# Substitutions in a nanobody designed against Mycoplasma proline dipeptidase

The target sequence, from Mycoplasma proline dipeptidase: MYEIGRINYMFIHEIKKSKFIAHSFEVHSKIEVEEKLNEIRRQYSDASHICYAYLVNNGSEMAGMSDDGEPSGTAGKPIFNIIRLKKKENILVVVVRYFGGKRLGAGGLIRAYVNASKEVI

The starting nanobody (VHH): QVQLQESGGGLVQAGGSLRLSCTTSGFTSTLSLISWFRQAPGEEREFVGAIMSGVGFTDYADSVKGRFTISRDNAKNTFYLQMNSLKTEDTAVYYCAKGRIRFRLIPPDGYRYWGQGTQVTVSS

A model of the two together, with the target as the first chain:
């Protein structure tokens, strides 16, 4: 089966009552990134946070990331760092969070987003 | 132990509707993904759609978008596949399946638990 974005791995995990759902997609342009993000936003319209990072290389490198209301630097950058560490490109990683009522702190958030990202890269 | 059982298959004329059921047991998480697959004779299992319990996530193959709807009845541990505007190419054995902790949504090899299947035959 051939799919646009070819890689659609999922990871589903609960930590301190928060639910983390990670997706990865193969993407080759900013347009594809935005299409996948819009789809995820529709599918998870009630999520607390939809955080992401991407790296596209189509002759020149284009990257982006978002914490989507998490504390600055606790989600998008950790996700992006894993993309870099695993030497991947043409990839969008999205981590959706449903807040469960227990705070994780900045260190806990960074670890949660790193761990979810590892499973889908 | 996780178990899934499909029911509701049968013979239906093209343009008609059918609702399949997937009764589940042994789920240990409030966040679970259930997918529907189908398989025509001589073909590989084809992804139809998925729903995640506990959140609003659904996804559908392009070939069924707008015609098929997946839903859940939490009180009965049952997931449904509502199939409308049926076509002869929808003829297949339909399976429900539960994903692993980490898996690819579309290929069937990412799914650990399967039902036994229910036959749907669409006549012209």
């Amino acid at each position: 089966m051939y799919e646009i974005g070819r890689i659609n791995y999922m990871f589903i995990h609960e930590i301190k009552k928060s639910k983390f759902i990670a997706h990865s997609f193969e993407v080759h342009s900013k347009i594809e990134v935005e299409e996948k993000l819009n789809e995820i936003r529709r599918q998870y319209s009630d999520a607390s946070h939809i955080c992401y990072a991407y790296l596209v290389n189509n002759g020149s490198e284009m990257a982006g990331m978002s914490d989507d209301g998490e504390p600055s630097g606790t989600a998008g950058k950790p996700i992006f760092n894993i993309i870099r560490l695993k030497k991947k490109e043409n990839i969008l990683v999205v981590v959706v969070r449903y807040f469960g009522g227990k705070r994780l702190g900045a260190g806990g958030l960074i670890r949660a987003y790193v761990n979810a990202s590892k499973e889908v890269i | 132990q996780v178990q899934l059982q499909e029911s509701g298959g049968g013979l239906v004329q093209a343009g008609g509707s059918l609702r399949l059921s997937c009764t589940t047991s042994g789920f240990t998480s409030t966040l679970s993904l259930i997918s529907w697959f189908r398989q025509a004779p001589g073909e590989e299992r084809e992804f139809v759609g998925a729903i995640m319990s506990g959140v609003g996530f659904t996804d559908y193959a392009d070939s069924v978008k707008g015609r098929f709807t997946i839903s859940r009845d939490n009180a009965k541990n049952t997931f449904y596949l509502q199939m409308n505007s049926l076509k002869t190419e929808d003829t297949a054995v339909y399976y429900c399946a539960k994903g692993r902790i980490r898996f690819r949504l579309i290929p069937p090899d990412g799914y650990r638990y399967w039902g036994q299947g229910t036959q749907v035959t669409v006549s012209s």

The site centers on the target's β-strands. The nanobody's CDR3 runs alongside target N8, M10 and I12, pairing backbone to backbone. CDR1 and CDR2 cover a largely hydrophobic patch around target M10, I12 and I21, and CDR2 extends to target Q43, Y44 and Y98. Numbering is sequential along each chain and follows no antibody scheme.

All structures and binding outcomes here come from computational prediction, and none has been measured.

## G56T

G56T likely makes the nanobody a tighter binder than the starting design. In CDR2, the glycine only grazes target Q43, D46 and Y98. Threonine hydrogen bonds to D46 and, through its backbone, to Y98, while binder D59 gains a hydrogen bond to target Q43. A small hydroxyl is a natural partner for a carboxylate, which plausibly explains the gain. This mutant becomes the running best.

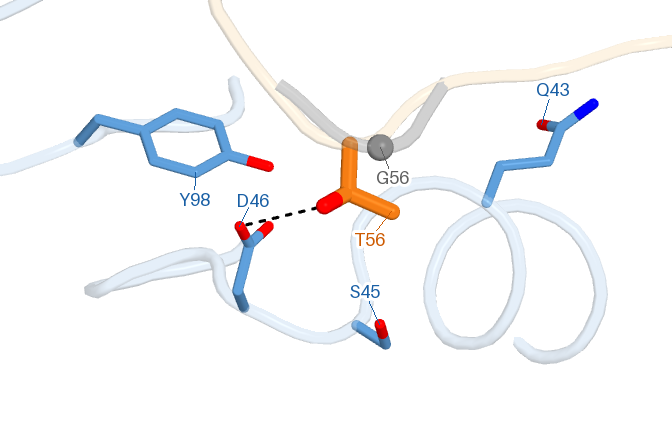
G56T, with the old side chain in gray, the new one in orange, and target Q43, S45, D46 and Y98 in blue. Here and below, any dashes link polar atoms that lie close in one sampled model; the text counts only contacts that most of the models share.

## L31Y

Against the target, L31Y is predicted to make for a worse binder. The CDR1 leucine nestles against target I12, K19 and I21, whereas tyrosine just brushes I12, suggesting that the ring does not fit. Binder T56 picks up hydrogen bonds to the target backbone at Q43 and S45, but binder I106 loses target R6. Leucine stays.

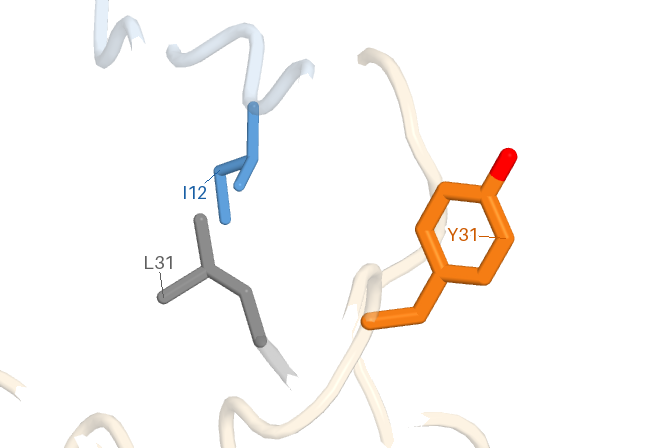
L31Y beside target I12, with the old binder laid onto the new pose.

## M52N

The predicted change in binding for M52N is a large decrease. This CDR2 methionine rests on target I12 and I21. The mutant cannot be placed reliably on the target, so its contacts are unknown, but a short polar amide is presumably a poor match for isoleucines. Methionine is kept.

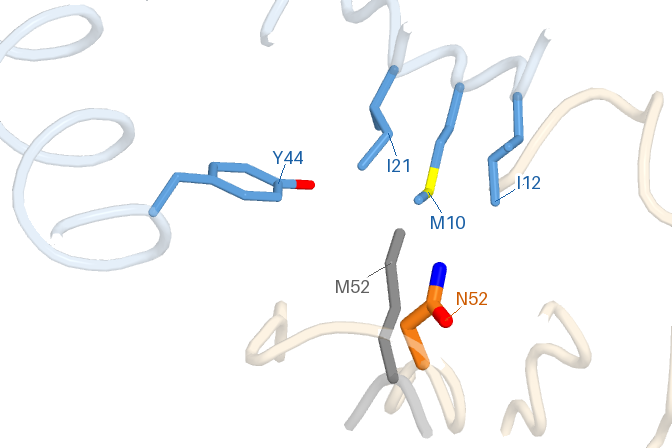
M52N with target M10, I12, I21 and Y44.

## T56W

T56W likely loosens binding relative to the running best. Tryptophan leans against target D46 without the hydrogen bond that threonine makes, and the bond from binder D59 to target Q43 also disappears. Aromatic bulk seems a poor trade for polar pairing at this target loop, and T56 remains.

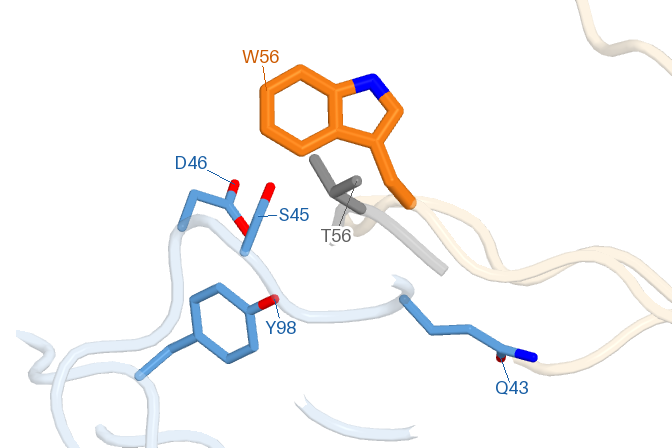
T56W with target Q43, S45, D46 and Y98.

## T56F

T56F is expected to make for a worse binder against this target. Phenylalanine also lies against target D46, and its side chain has no donor to offer. Binder D59 again loses target Q43, and binder I106 loses target R6. Both aromatics point to the value of the hydroxyl, so threonine stays.

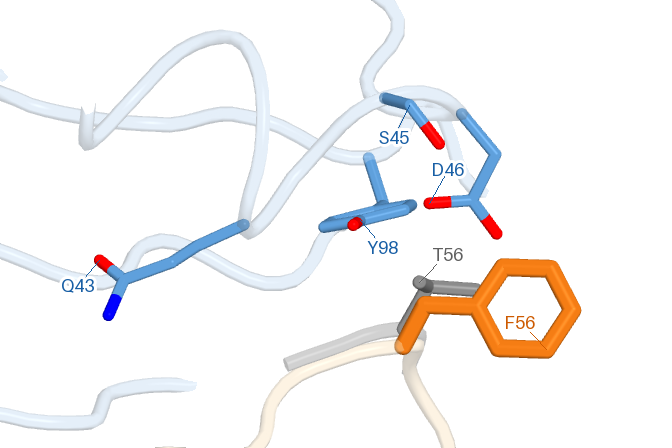
T56F with target Q43, S45, D46 and Y98.

## V55Y

For V55Y, computed binding decreases. The CDR2 valine contacts target Y98, and tyrosine reaches target K19 as well. Binder T56 gains hydrogen bonds to the backbone of target Q43 and S45, but binder M52 loses target I12 and binder D59 loses target Q43. The larger ring may win its extra contact by shifting its neighbors. Valine is retained.

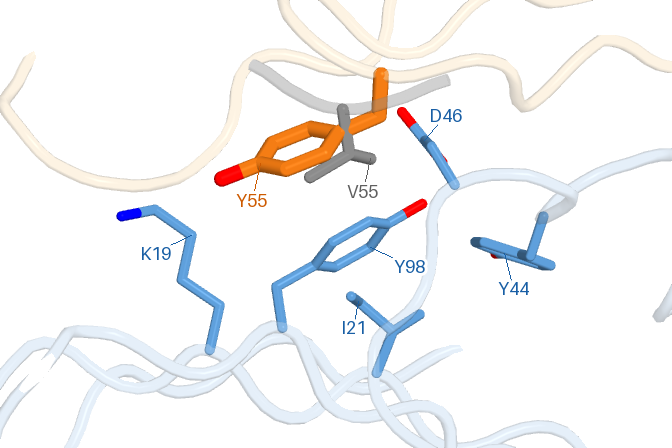
V55Y with target K19, I21, Y44, D46 and Y98.

## I101R

I101R likely gives a tighter binder than the running best. In CDR3, isoleucine sits against target F11 and pairs its backbone with target I12. Arginine preserves both interactions and also lies along target H13, hydrogen bonding to it. Its long aliphatic stem apparently does the isoleucine's job while the polar tip reaches a new partner. R101 is carried forward with T56.

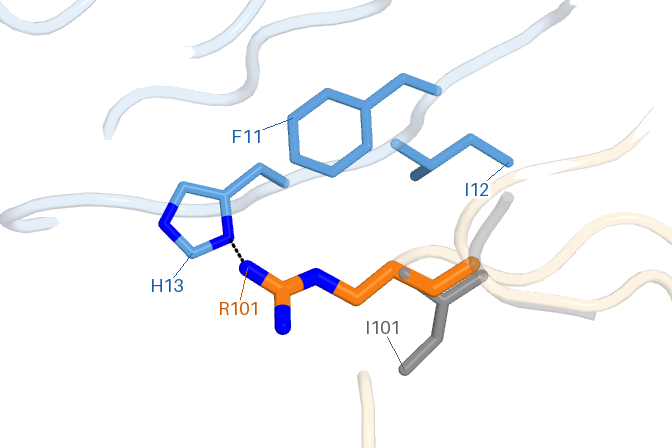
I101R with target F11, I12 and H13.

## F103D

Against the target, F103D makes for a far worse binder in the prediction. This CDR3 phenylalanine covers target M10 and I12. Aspartate keeps the backbone hydrogen bond to M10 but gives up the packing and places a charge beside hydrophobic side chains, probably a costly combination. Binder R102 also loses a salt bridge to target E119, although binder T56 gains packing against target D46. F103 stays.

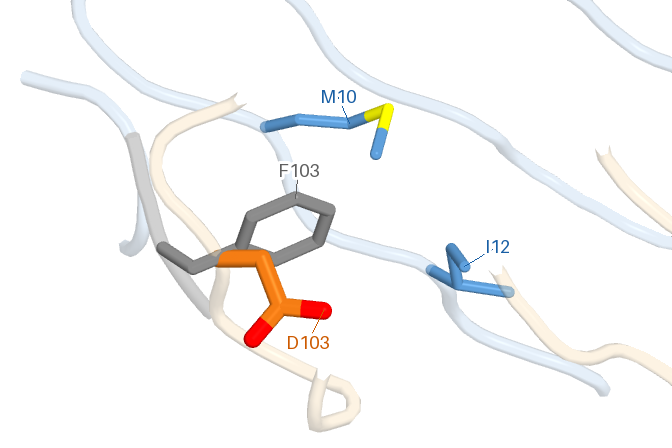
F103D with target M10 and I12.

## T56S

The modelled change in binding for T56S is essentially none. Serine hydrogen bonds to target D46 just as threonine does, which suggests that the hydroxyl matters and the methyl group adds little. The running best keeps threonine.

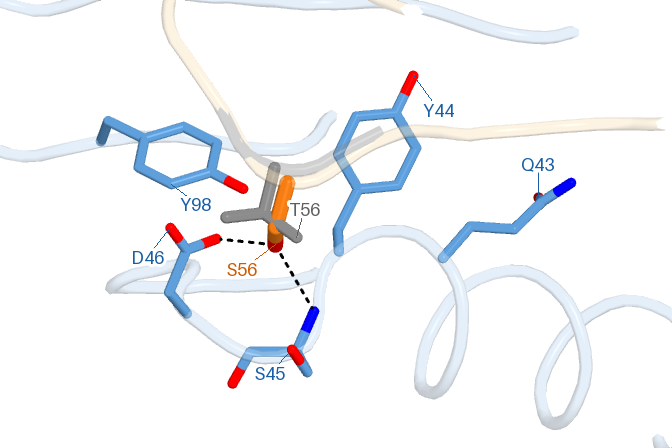
T56S with target Q43, Y44, S45, D46 and Y98.

## G99A

G99A likely tightens binding relative to the running best. Neither residue at this CDR3 position makes a lasting contact with the target. Elsewhere, binder L33 loses target M10 and binder M52 loses target I12, so the contacts do not explain the gain. Alanine might steady the loop by restricting its backbone, but that is conjecture. A99 joins T56 and R101 in the running best.

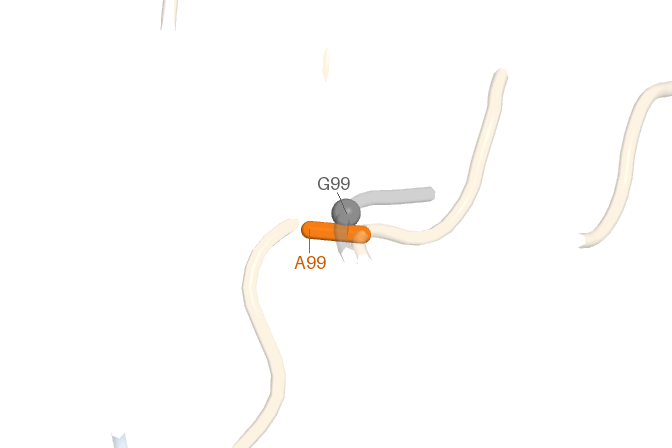
G99A, with no target residue close enough to be drawn.

## F57P

F57P is predicted to make for a much worse binder. The CDR2 phenylalanine lies against target Q43 and Y44, and the mutant yields no trustworthy binding arrangement to compare. Proline removes the aromatic ring, eliminates a backbone NH and constrains the chain, any of which could contribute. The substitution is dropped.

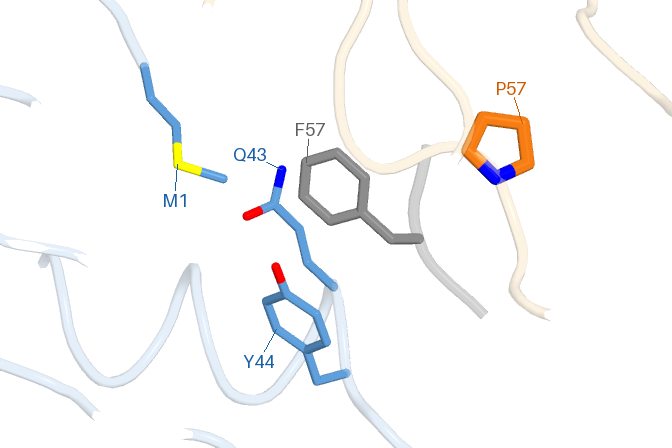
F57P laid onto the earlier design's pose, with target M1, Q43 and Y44.

## F57M

With F57M, predicted binding decreases. Methionine holds on to target Y44 but loses target Q43. New packing of binder M52 on target I12 and binder T56 on target D46 does not make up the difference. A flexible hydrophobic chain seems to replace only part of what the flat ring supplies, and F57 is kept.

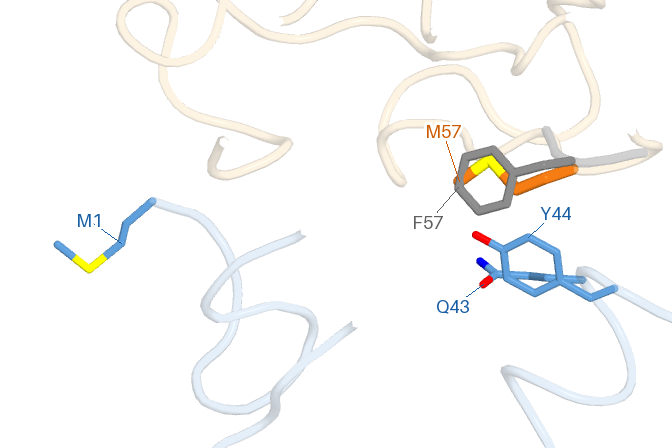
F57M with target M1, Q43 and Y44.

## L31Y with A99 and R101 in place

On the current running best, L31Y likely makes a far looser binder. Here tyrosine touches target E14 and K19, abandoning the leucine's contacts with target I12 and I21. Binder T30 loses its hydrogen bond to target E14, and binder R102 comes off target Y9.

Binder M52 regains target I12 and binder T56 bonds to the backbone of target Q43 and S45, without rescuing the mutant. In both backgrounds, tyrosine appears unable to sit where leucine does. L31 stays.

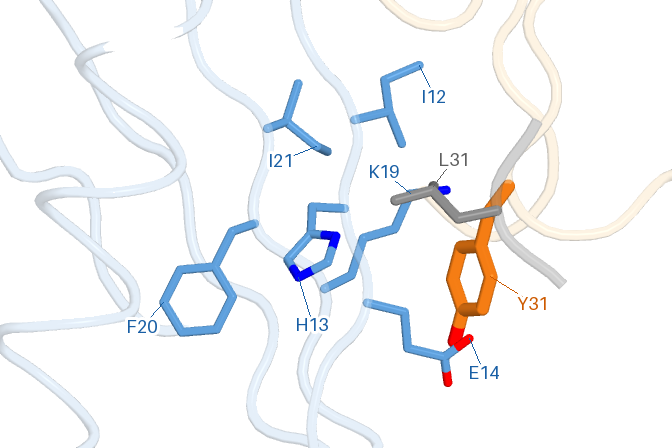
L31Y with target I12, H13, E14, K19, F20 and I21.

## V55W

Against the target, V55W is expected to make for a far worse binder. Valine now contacts target K19, I21 and Y98, while tryptophan keeps only Y98. Binder L33, M52 and T56 gain packing on target M10, I12 and D46, respectively, but that is not enough. Together with V55Y, this suggests a space suited to a compact side chain. Valine remains.

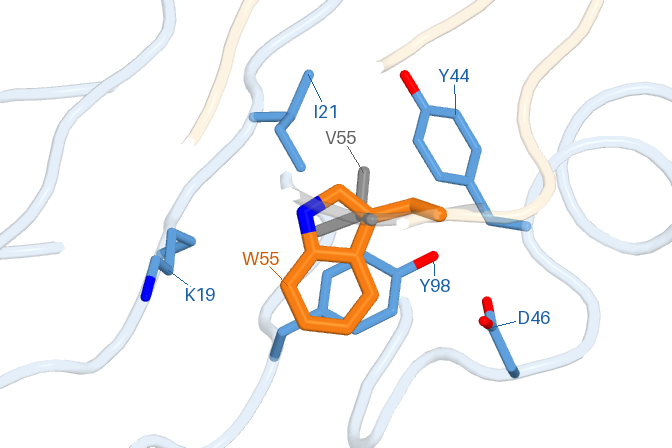
V55W with target K19, I21, Y44, D46 and Y98.

## R102I

The computed effect of R102I is a decrease in binding. The CDR3 arginine stretches along target Y9 and E119 and hydrogen bonds to the E119 backbone. Isoleucine still touches E119 but exchanges Y9 for target F11 and loses the hydrogen bond. Reach and a polar tip both seem useful here, and arginine is retained.

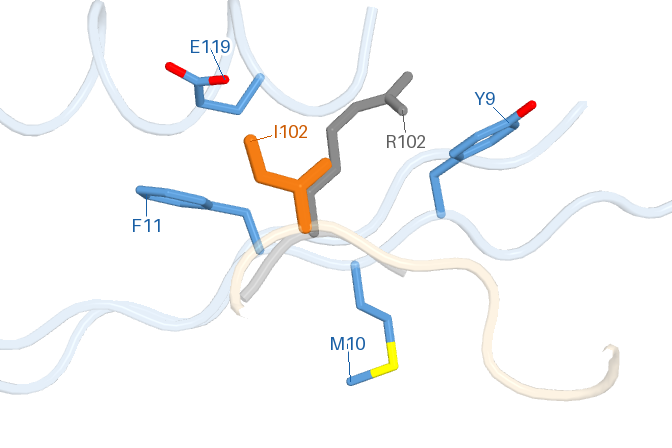
R102I with target Y9, M10, F11 and E119.

## I106G

I106G likely leaves binding neither tighter nor looser than in the running best. The CDR3 isoleucine rests on target Y2, which glycine hardly reaches, and binder V55 also loses target I21. Since removing the side chain has so little effect, the Y2 contact is probably peripheral. The running best keeps I106.

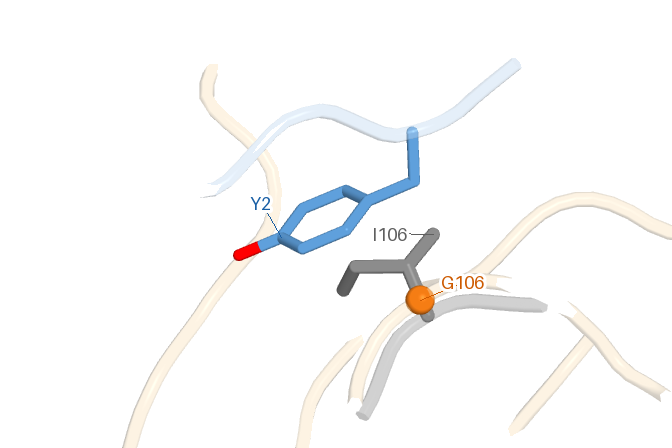
I106G beside target Y2.

## F103I

F103I is predicted to make for a much worse binder against the target. Like aspartate, isoleucine preserves the backbone bond to target M10 but loses the side-chain packing on M10 and I12, even though binder M52 now contacts both. Hydrophobicity alone therefore seems insufficient, and the ring's breadth and reach probably matter. Phenylalanine stays.

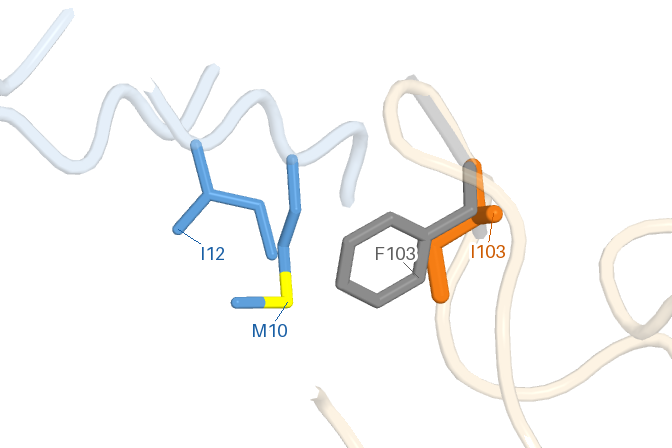
F103I with target M10 and I12.

## The final design and what the target favors

The best design overall carries G56T, G99A and I101R, and its predicted binding is far better than that of the start, with a confidently modelled interface.

Its sequence: QVQLQESGGGLVQAGGSLRLSCTTSGFTSTLSLISWFRQAPGEEREFVGAIMSGVTFTDYADSVKGRFTISRDNAKNTFYLQMNSLKTEDTAVYYCAKARRRFRLIPPDGYRYWGQGTQVTVSS

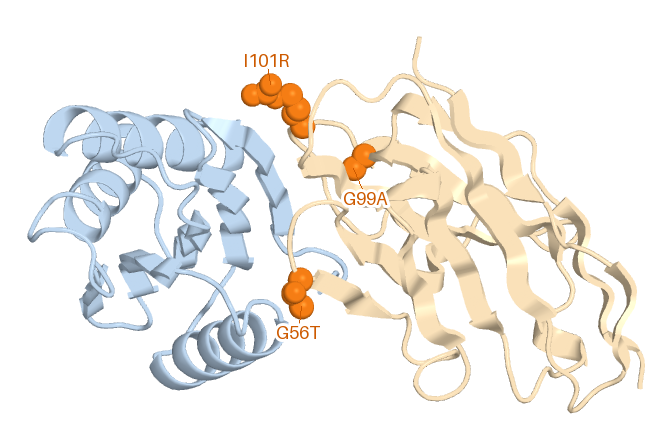
The whole final complex, with the target in pale blue, the binder in pale orange and the side chains that differ from the start as orange spheres.

The predictions favor a CDR3 that pairs its backbone with the target strand at M10 and I12 and covers those side chains with phenylalanine at binder position 103. They favor arginine at 101 and 102, where long chains with polar tips reach target H13 and E119, respectively. Alanine is preferred to glycine at binder position 99 for reasons the contacts leave open, while the side chain at 106 appears dispensable.

In CDR1 and CDR2, the predictions favor aliphatic side chains around target I21, supplied by binder L31, M52 and V55. Binder position 56 does best with a small hydroxyl, either threonine or serine, facing target D46, and position 57 with phenylalanine against target Q43 and Y44.

On the binder, they argue against tyrosine at 31, bulky aromatics at 55 or 56, asparagine at 52, isoleucine at 102, and giving up the ring at 57 or 103.